# Antibody Fv variants against ribosomal protein bL33m

The target is the large ribosomal subunit protein bL33m from Amniota.

Target sequence: MFLTVVNLAKKAKSKYILVRMVSEAGTGCSYNIKRLRLQDKLVMLSYDRIVKQKVLFKEHKKICSV

Starting Fv sequence: VH: QVQLVQSGAEVKKPGASVKVSCKGSGYTFTDYFIHWVRQAPGQRLEWIGEIDPESGRAYYNQKFKGRVTLTVDISASTAYMELSSLRSEDTAVYYCARDESDDDDMDKIAVWGQGTLVTVSS VL: DVVMTQSPLSLPVTPGEPASISCRSSQSLQVSEGKSLLNWYLQKPGQSPQLLIYGASNRFSGVPDRFSGSGSGTDFTLKISRVEAEDVGVYYCMQNKYTPYTFGQGTKVEIK

A model of the two together, with the target as the first chain:
């Protein structure tokens, strides 16, 4: 009975998502940023505190709608 | 049905390496991230890292960086975790687990393999 | 790393009675209004963890409605309205807002 599915009207999706950006320097540094859902995956030049300079961070994973 | 089946238990000596496999079935393997989590006897769960099977890109808990490698074989629908330079404190049950697909709702780790006991003893 | 702290660590219960488990995080897990990236797992003896609650309050598919989650930010609670014998095991909270993902110490629920 737990597996009975009620077919409900879908809610409108948020136009924003939260994504995780990961340092391309391989240090494990990361941060989360909000972007438009339909925007291309991000590549950003950001400070990496381990190598102490700006490096590329690339979008790794969608986390949730916001 | 969605299922993750892991390789069998391993006994290793300190300094050796171990490679645990995780075969996914009942779904499109490349659509979902695979996570690796371990649990030493009587201890809490510990996240090791994750891999995107589509790209092969992995991201690691920095505690394990340099000793762990996550890989996939797409043609075999199988993920692998290799842990090198084993120590006695690496004795644990190692789990693979898959994200539940939820188009934009929330990232969650929902489907788990049965676990693989790795014992490191002299 | 985000530290997850559960209480109590041991929770003996009588079947049919309610149970409540607290989890606190060292950083806010809130990502937007009404959304916090906090999850609850049950690990039954000899089994893999199973997801109960995600996003602080959402029951995962197939989880009985006697399980409910609440809280936001840094303080979270799992409630079992009427404990059944099959509910024994270790309950973990887990945060997936920050990497590495981190788990609480566990709360062992057992029949007294």
């Amino acid at each position: 009975m737990f597996l009975t599915v009620v077919n409900l009207a879908k809610k409108a999706k948020s136009k924003y998502i939260l994504v995780r950006m990961v340092s391309e320097a391989g240090t494990g540094c990361s941060y989360n940023i909000k972007r438009l859902r339909l925007q291309d995956k991000l590549v950003m030049l950001s400070y990496d505190r381990i190598v102490k300079q700006k490096v590329l961070f690339k979008e790794h994973k969608k986390i949730c709608s916001v | 049905q969605v299922q993750l089946v892991q390789s069998g238990a391993e006994v290793k000596k300190p300094g050796a390496s171990v490679k645990v496999s995780c075969k996914g079935s009942g779904y499109t393997f490349t659509d979902y991230f695979i996570h690796w989590v371990r649990q030493a006897p009587g201890q809490r769960l510990e996240w090791i890292g994750e891999i995107d099977p589509e790209s092969g890109r992995a991201y690691y808990n920095q505690k394990f960086k340099g000793r762990v490698t996550l890989t996939v074989d797409i043609s075999a629908s199988t993920a692998y975790m290799e842990l090198s330079s084993l120590r006695s404190e690496d004795t644990a049950v190692y789990y693979c687990a898959r994200d539940e697909s939820d188009d934009d709702d929330m990232d969650k780790i929902a489907v788990w393999g049965q676990g693989t006991l790795v014992t490191v003893s002299s | 790393d985000v530290v997850m702290t559960q209480s109590p660590l041991s929770l003996p219960v009588t079947p049919g009675e309610p149970a409540s488990i607290s989890c606190r995080s060292s950083q806010s897990l809130q990502v937007s209004e009404g959304k916090s990236l906090l999850n609850w797992y049950l690990q039954k003896p000899g089994q893999s963890p199973q997801l109960l609650i995600y996003g602080a309050s959402n029951r995962f598919s197939g989880v009985p409605d006697r399980f409910s989650g609440s809280g936001s930010g840094t303080d979270f609670t799992l409630k079992i309205s009427r404990v059944e014998a099959e509910d024994v095991g270790v309950y973990y909270c887990m945060q997936n807002k920050y990497t590495p993902y981190t788990f609480g110490q566990g709360t062992k629920v057992e029949i007294k």

All structures and binding effects described here are computed predictions, and none has been measured.

## The heavy-chain loops

Step 1 makes the swap H:E50H in CDR-H2 (H: and L: mark the binder's heavy and light chains, target residues have no prefix, and each chain is numbered sequentially). In this binder, the swap is predicted to reduce binding sharply. H:E50 forms salt bridges with target R20 and K61 and a hydrogen bond to target H60, whereas the histidine variant cannot be placed reliably on the target. A largely neutral ring is probably a poor substitute for a carboxylate between two positive side chains. The starting design remains the parent, the best design so far and the basis for the next step.

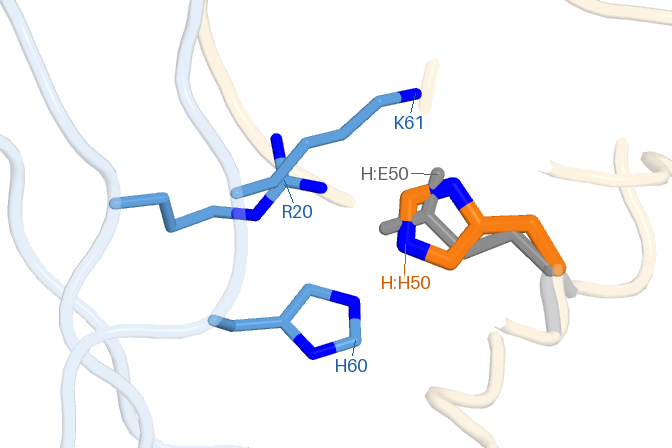
H:E50H laid onto the parent's pose, with the old side chain in gray, the new one in orange, and target R20, H60 and K61 in blue. Throughout, dashed lines are the polar contacts of just the one model drawn; some don't hold up in repeat predictions, and the text doesn't count them.

Step 2 combines H:R57Y + H:D105W, in CDR-H2 and CDR-H3. Predicted binding to the target, given this pair, drops steeply. In the parent, H:R57 makes a salt bridge with target E24 and a hydrogen bond to the E59 backbone, while H:D105 only grazes C64 and S65. The variant yields no dependable model of the complex. Loss of the charge pair or the bulk of tryptophan could be responsible, but the two cannot be separated, and neither swap is kept.

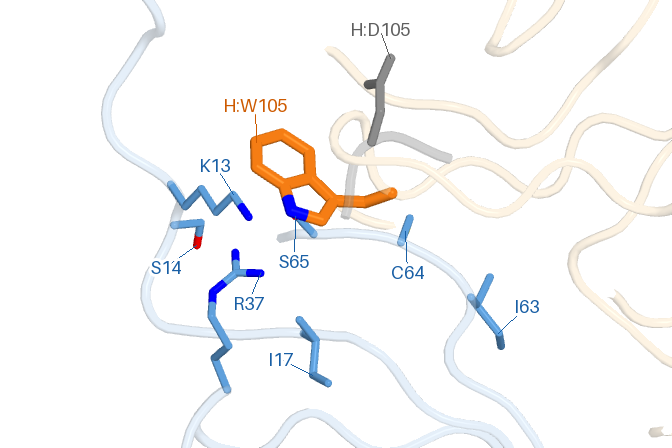
H:D105W laid onto the parent's pose, near target K13, R37, I63, C64 and S65.

## The light-chain loops and the CDR-H3 tip

Step 3 introduces L:K97N + L:T99L in CDR-L3. Against the parent, the pair is predicted to make the Fv a better binder. The backbone hydrogen bond from L:97 moves from target N32 to R20. L:T99 lies against R20 and hydrogen-bonds to S30, whereas leucine gives up that bond and rests on both R20 and target H60. Packing also appears between H:D107 and K61, L:K35 and C64, and L:L37 and I63.

The H:E50 salt bridge to R20 is lost, as are hydrogen bonds from H:H35 to K61 and from H:Y59 to the G28 backbone. Closer packing plausibly outweighs these polar losses, although this step alone credits neither swap. Both are carried forward.

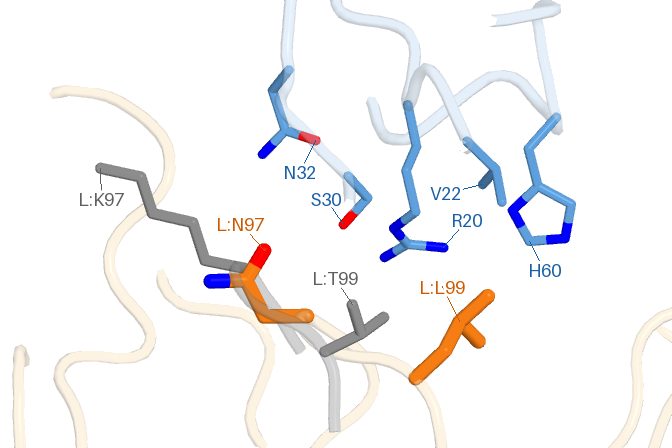
L:K97N + L:T99L with target R20, V22, S30, N32 and H60.

Step 4 makes L:S36N in CDR-L1. In this binder, the swap does not appreciably alter predicted binding. Neither serine nor asparagine holds a lasting contact with the target, which probably explains why one small polar residue can stand in for the other. The parent keeps L:S36.

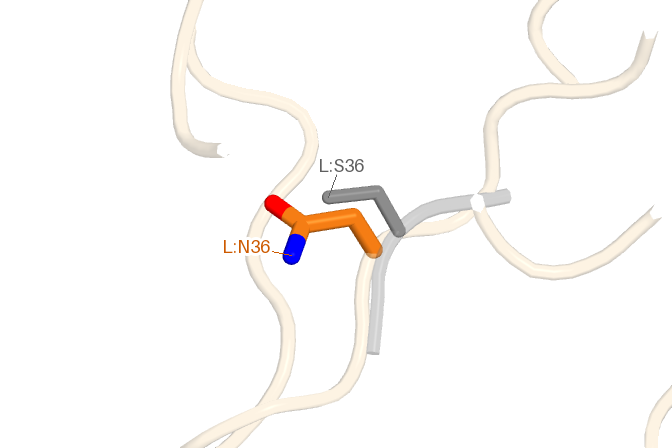
L:S36N, with no target residue close enough to be drawn.

Step 5 pairs H:D105E + L:L99T, lengthening an acid in CDR-H3 and restoring the original threonine in CDR-L3. Computed binding, given these swaps, drops. Either acid at H:105 makes only glancing contact with target K62 through S65. Threonine at L:99 gives up the packing on target R20 and H60 and merely brushes R20, G28 and S30, and L:K35 no longer packs against C64. The clearer contact change is at L:99, but the pairing leaves each swap's share open. Both are discarded.

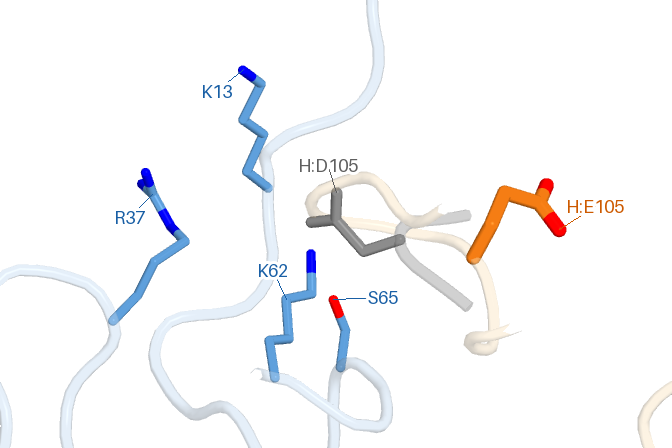
H:D105E with target K13, R37, K62 and S65.

Step 6 makes L:K35V in CDR-L1. Against the parent, it is predicted to give a better binder. The lysine lies against target C64 and hydrogen-bonds to the S65 backbone, while valine hardly reaches C64, so the local contacts do not explain the gain. The new bonds appear in CDR-H3, where the H:D102 backbone bonds to K13 and H:D105 pairs backbone to backbone with C64. Removing a long, positive side chain may let this acidic loop settle against the target's C-terminal strand. L:K35V joins the parent.

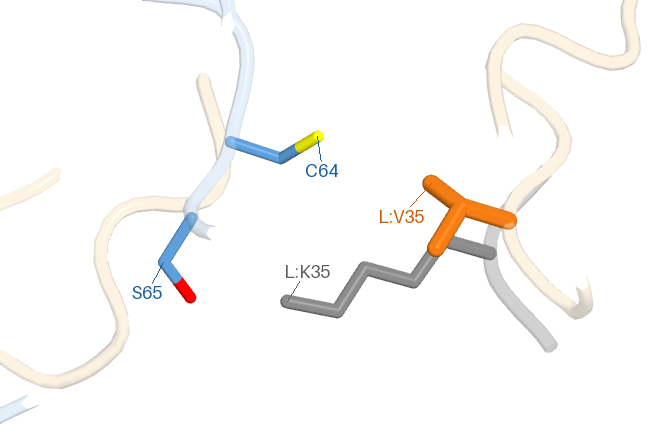
L:K35V with target C64 and S65.

## CDR-H3 and CDR-L3 along the target strands

Step 7 makes H:D105G in CDR-H3. In this binder, the swap is expected to reduce binding greatly. In the current parent, H:D105 forms salt bridges with target R37 and K62, packs against K62, C64 and S65, and holds its backbone bond to C64. Glycine retains only faint contact with this stretch, and the bond from H:D102 to K13 disappears, although H:M106 gains packing on C64. Glycine removes the charge and adds flexibility, and both changes probably loosen the loop. H:D105 stays.

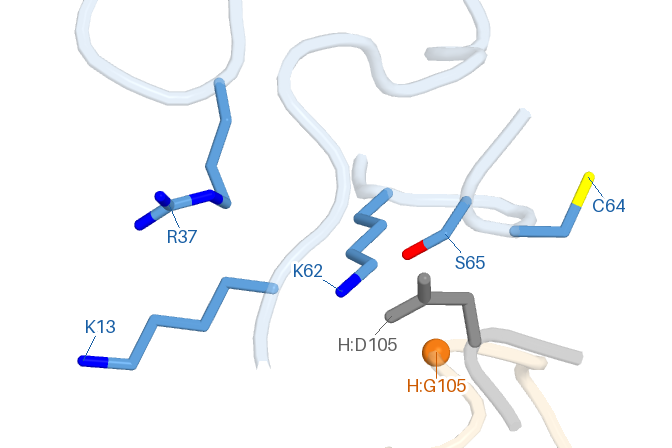
H:D105G with target K13, R37, K62, C64 and S65.

Step 8 makes L:N97Y in CDR-L3. Modelled binding to the target, given this swap, drops. Asparagine bonds to target R20 through its backbone and to N32 through its side chain, whereas tyrosine bonds to both through its backbone only. Nearby, L:L99 loses its packing on target H60. Further away, H:D105 trades its backbone bond with C64 for bonds to S65, and H:Q62 gains packing on G28. The large ring seems to shift the fit across several loops, and the swap is not kept.

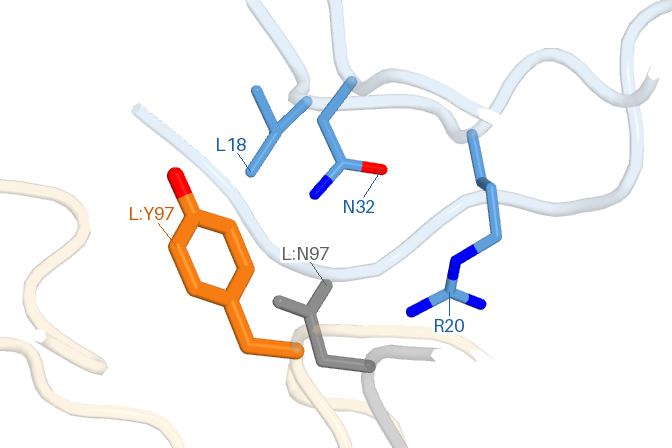
L:N97Y with target L18, R20 and N32.

Step 9 combines H:D107N + L:N97Y, in CDR-H3 and CDR-L3. Against the parent, the pair is predicted to leave the Fv a much poorer binder. Asparagine at H:107 keeps the packing and backbone pairing with target I63 and adds a bond to the K62 backbone, but loses both the salt bridge and the packing with K61. L:Y97 bonds as in step 8 and also leans on L18. The backbone bonds from H:D102 to K13 and H:D105 to C64 are lost, while some new packing forms on G28 and C64.

Because L:N97Y alone costs less, H:D107N appears to add to the penalty, most likely by removing a negative charge beside K61. The parent is unchanged.

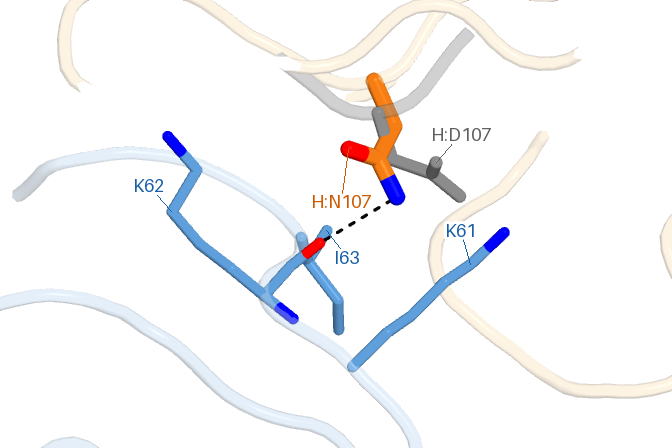
H:D107N with target K61, K62 and I63.

Step 10 makes L:L99T on its own. In this binder, the swap is predicted to reduce binding sharply. In the current parent the leucine packs against target V22 and H60, whereas threonine only skims R20, G28 and S30. This isolates the value of leucine and suggests that the site needs a nonpolar side chain long enough to reach the valine and the histidine ring. L:L99 is retained.

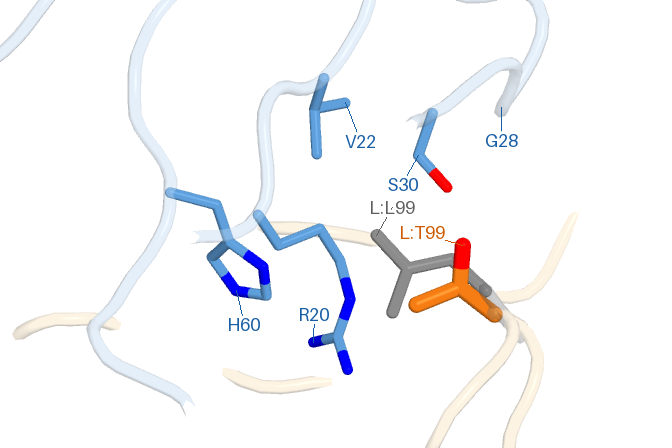
L:L99T with target R20, V22, G28, S30 and H60.

Step 11 makes H:D105E on its own. Predicted binding, given this swap, drops. Glutamate has the same charge as aspartate, yet it loses the salt bridges to target R37 and K62 and sits only loosely along K62 through S65. The bond from H:D102 to K13 also goes. One extra methylene apparently spoils the close fit, while the remaining charge may explain why the loss is smaller than with glycine. The parent keeps aspartate.

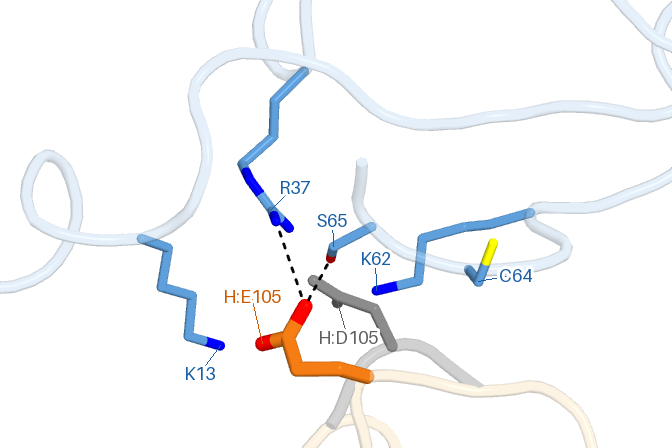
H:D105E with target K13, R37, K62, C64 and S65.

Step 12 makes L:N97Q. Against the parent, it is predicted to leave binding essentially unchanged. Glutamine reproduces both the backbone bond to target R20 and the side-chain bond to N32. Taken with the tyrosine result, this suggests that the position accepts an amide of either length more readily than an aromatic ring. With no clear gain, L:N97 remains.

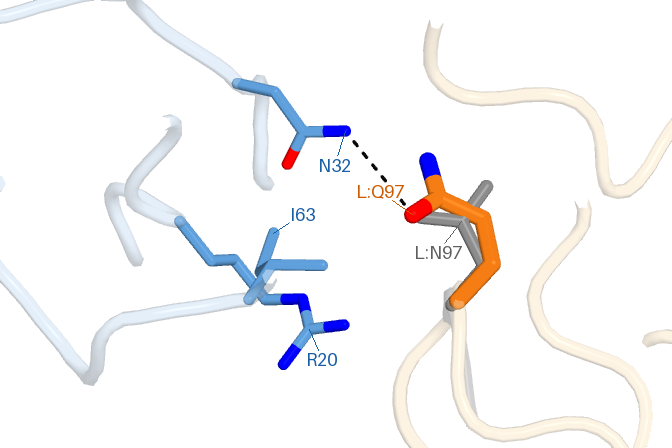
L:N97Q with target R20, N32 and I63.

Step 13 combines H:D99E + L:L99T, in CDR-H3 and CDR-L3. In this binder, the pair greatly reduces computed binding. Glutamate at H:99 preserves the salt bridge to target K61. Threonine at L:99 exchanges the packing on target V22 and H60 for packing on R20 and a hydrogen bond to S30. A few contacts form elsewhere, including a bond from H:Y59 to target H60, but the CDR-H3 backbone bonds to K13 and C64 are lost. L:L99T alone already causes a large predicted drop, so the effect of H:D99E is unresolved. Neither swap is kept.

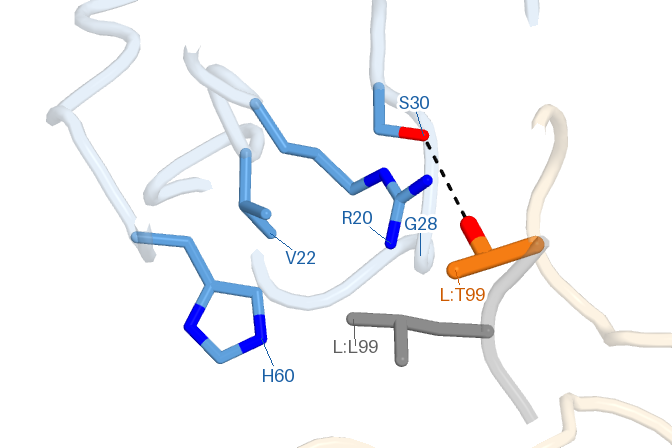
L:L99T with target R20, V22, G28, S30 and H60.

## The aromatic residues around target H60

Step 14 pairs H:Y59P + L:S32N, in CDR-H2 and CDR-L1. Binding to the target, given these swaps, is predicted to drop. Proline still packs against target V22 and H60 as tyrosine does, and asparagine at L:32 turns a marginal contact with V66 into packing, so the local contacts offer little explanation. CDR-H3 again loses its backbone bonds to K13 and C64, while gaining a hydrogen bond to S65 and packing on C64. Proline might distort CDR-H2, or asparagine might disturb the fit at the target's C-terminus, but neither is tested alone. The parent stands.

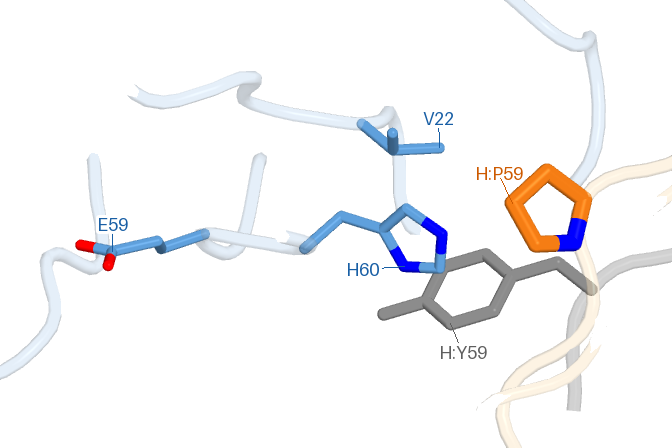
H:Y59P with target V22, E59 and H60.

Step 15 combines H:F33T + H:D105E, in CDR-H1 and CDR-H3. Against the parent, the pair is predicted to give a poorer binder. The H:F33 ring lies on target H60 and K61, whereas threonine scarcely reaches K61. H:E105 loses the aspartate's contacts as in step 11, and H:D107 no longer packs against K61. Since H:D105E alone gives a broadly similar outcome, the cost of removing the ring is uncertain. Neither swap is carried forward.

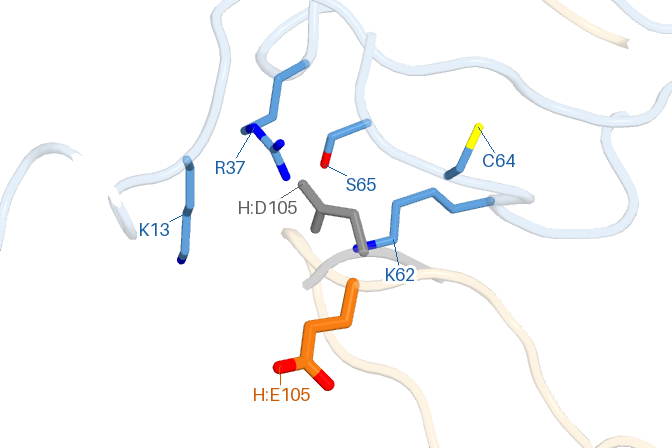
H:D105E with target K13, R37, K62, C64 and S65.

## The complete interface

The best design overall is the one from step 6. It carries L:K35V + L:K97N + L:T99L, has a confidently modelled interface, and is predicted to bind far better than the starting Fv.

Final Fv sequence: VH: QVQLVQSGAEVKKPGASVKVSCKGSGYTFTDYFIHWVRQAPGQRLEWIGEIDPESGRAYYNQKFKGRVTLTVDISASTAYMELSSLRSEDTAVYYCARDESDDDDMDKIAVWGQGTLVTVSS VL: DVVMTQSPLSLPVTPGEPASISCRSSQSLQVSEGVSLLNWYLQKPGQSPQLLIYGASNRFSGVPDRFSGSGSGTDFTLKISRVEAEDVGVYYCMQNNYLPYTFGQGTKVEIK

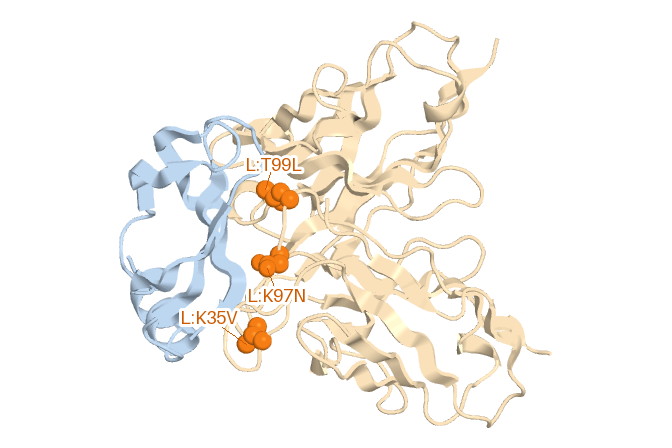
The whole final complex, with the target in pale blue, the binder in pale orange, and the side chains that differ from the start as orange spheres.

The predictions favor an acidic heavy-chain surface facing the target's basic residues. H:E50, H:D99 and H:D107 surround K61, while H:D105 bridges R37 and K62, and the backbones of H:D107 and H:D105 pair with I63 and C64. Length appears to matter along with charge at H:105, where aspartate outperforms both glutamate and glycine. H:R57 supplies a positive partner for target E24, although its contribution is not isolated.

Around target V22 and H60, the models favor nonpolar packing. Leucine at L:99 has the most direct support, with H:F33 and H:Y59 adding aromatic contacts that are tested only in paired swaps. CDR-L3 holds R20 through L:Y101 and the backbones of L:N96 and L:N97, and either asparagine or glutamine at L:97 can bond to N32. In CDR-L1, valine is preferred to lysine at L:35, while L:36 accepts serine or asparagine.

The predictions argue against replacing the acids at H:50, H:105 or H:107 with neutral residues, lengthening H:D105, placing tyrosine at L:97, or returning L:99 to threonine. Many of the variants with poorer predicted binding also lose the CDR-H3 backbone bonds to target K13 or C64, so the favored designs are those that leave this loop seated against the target.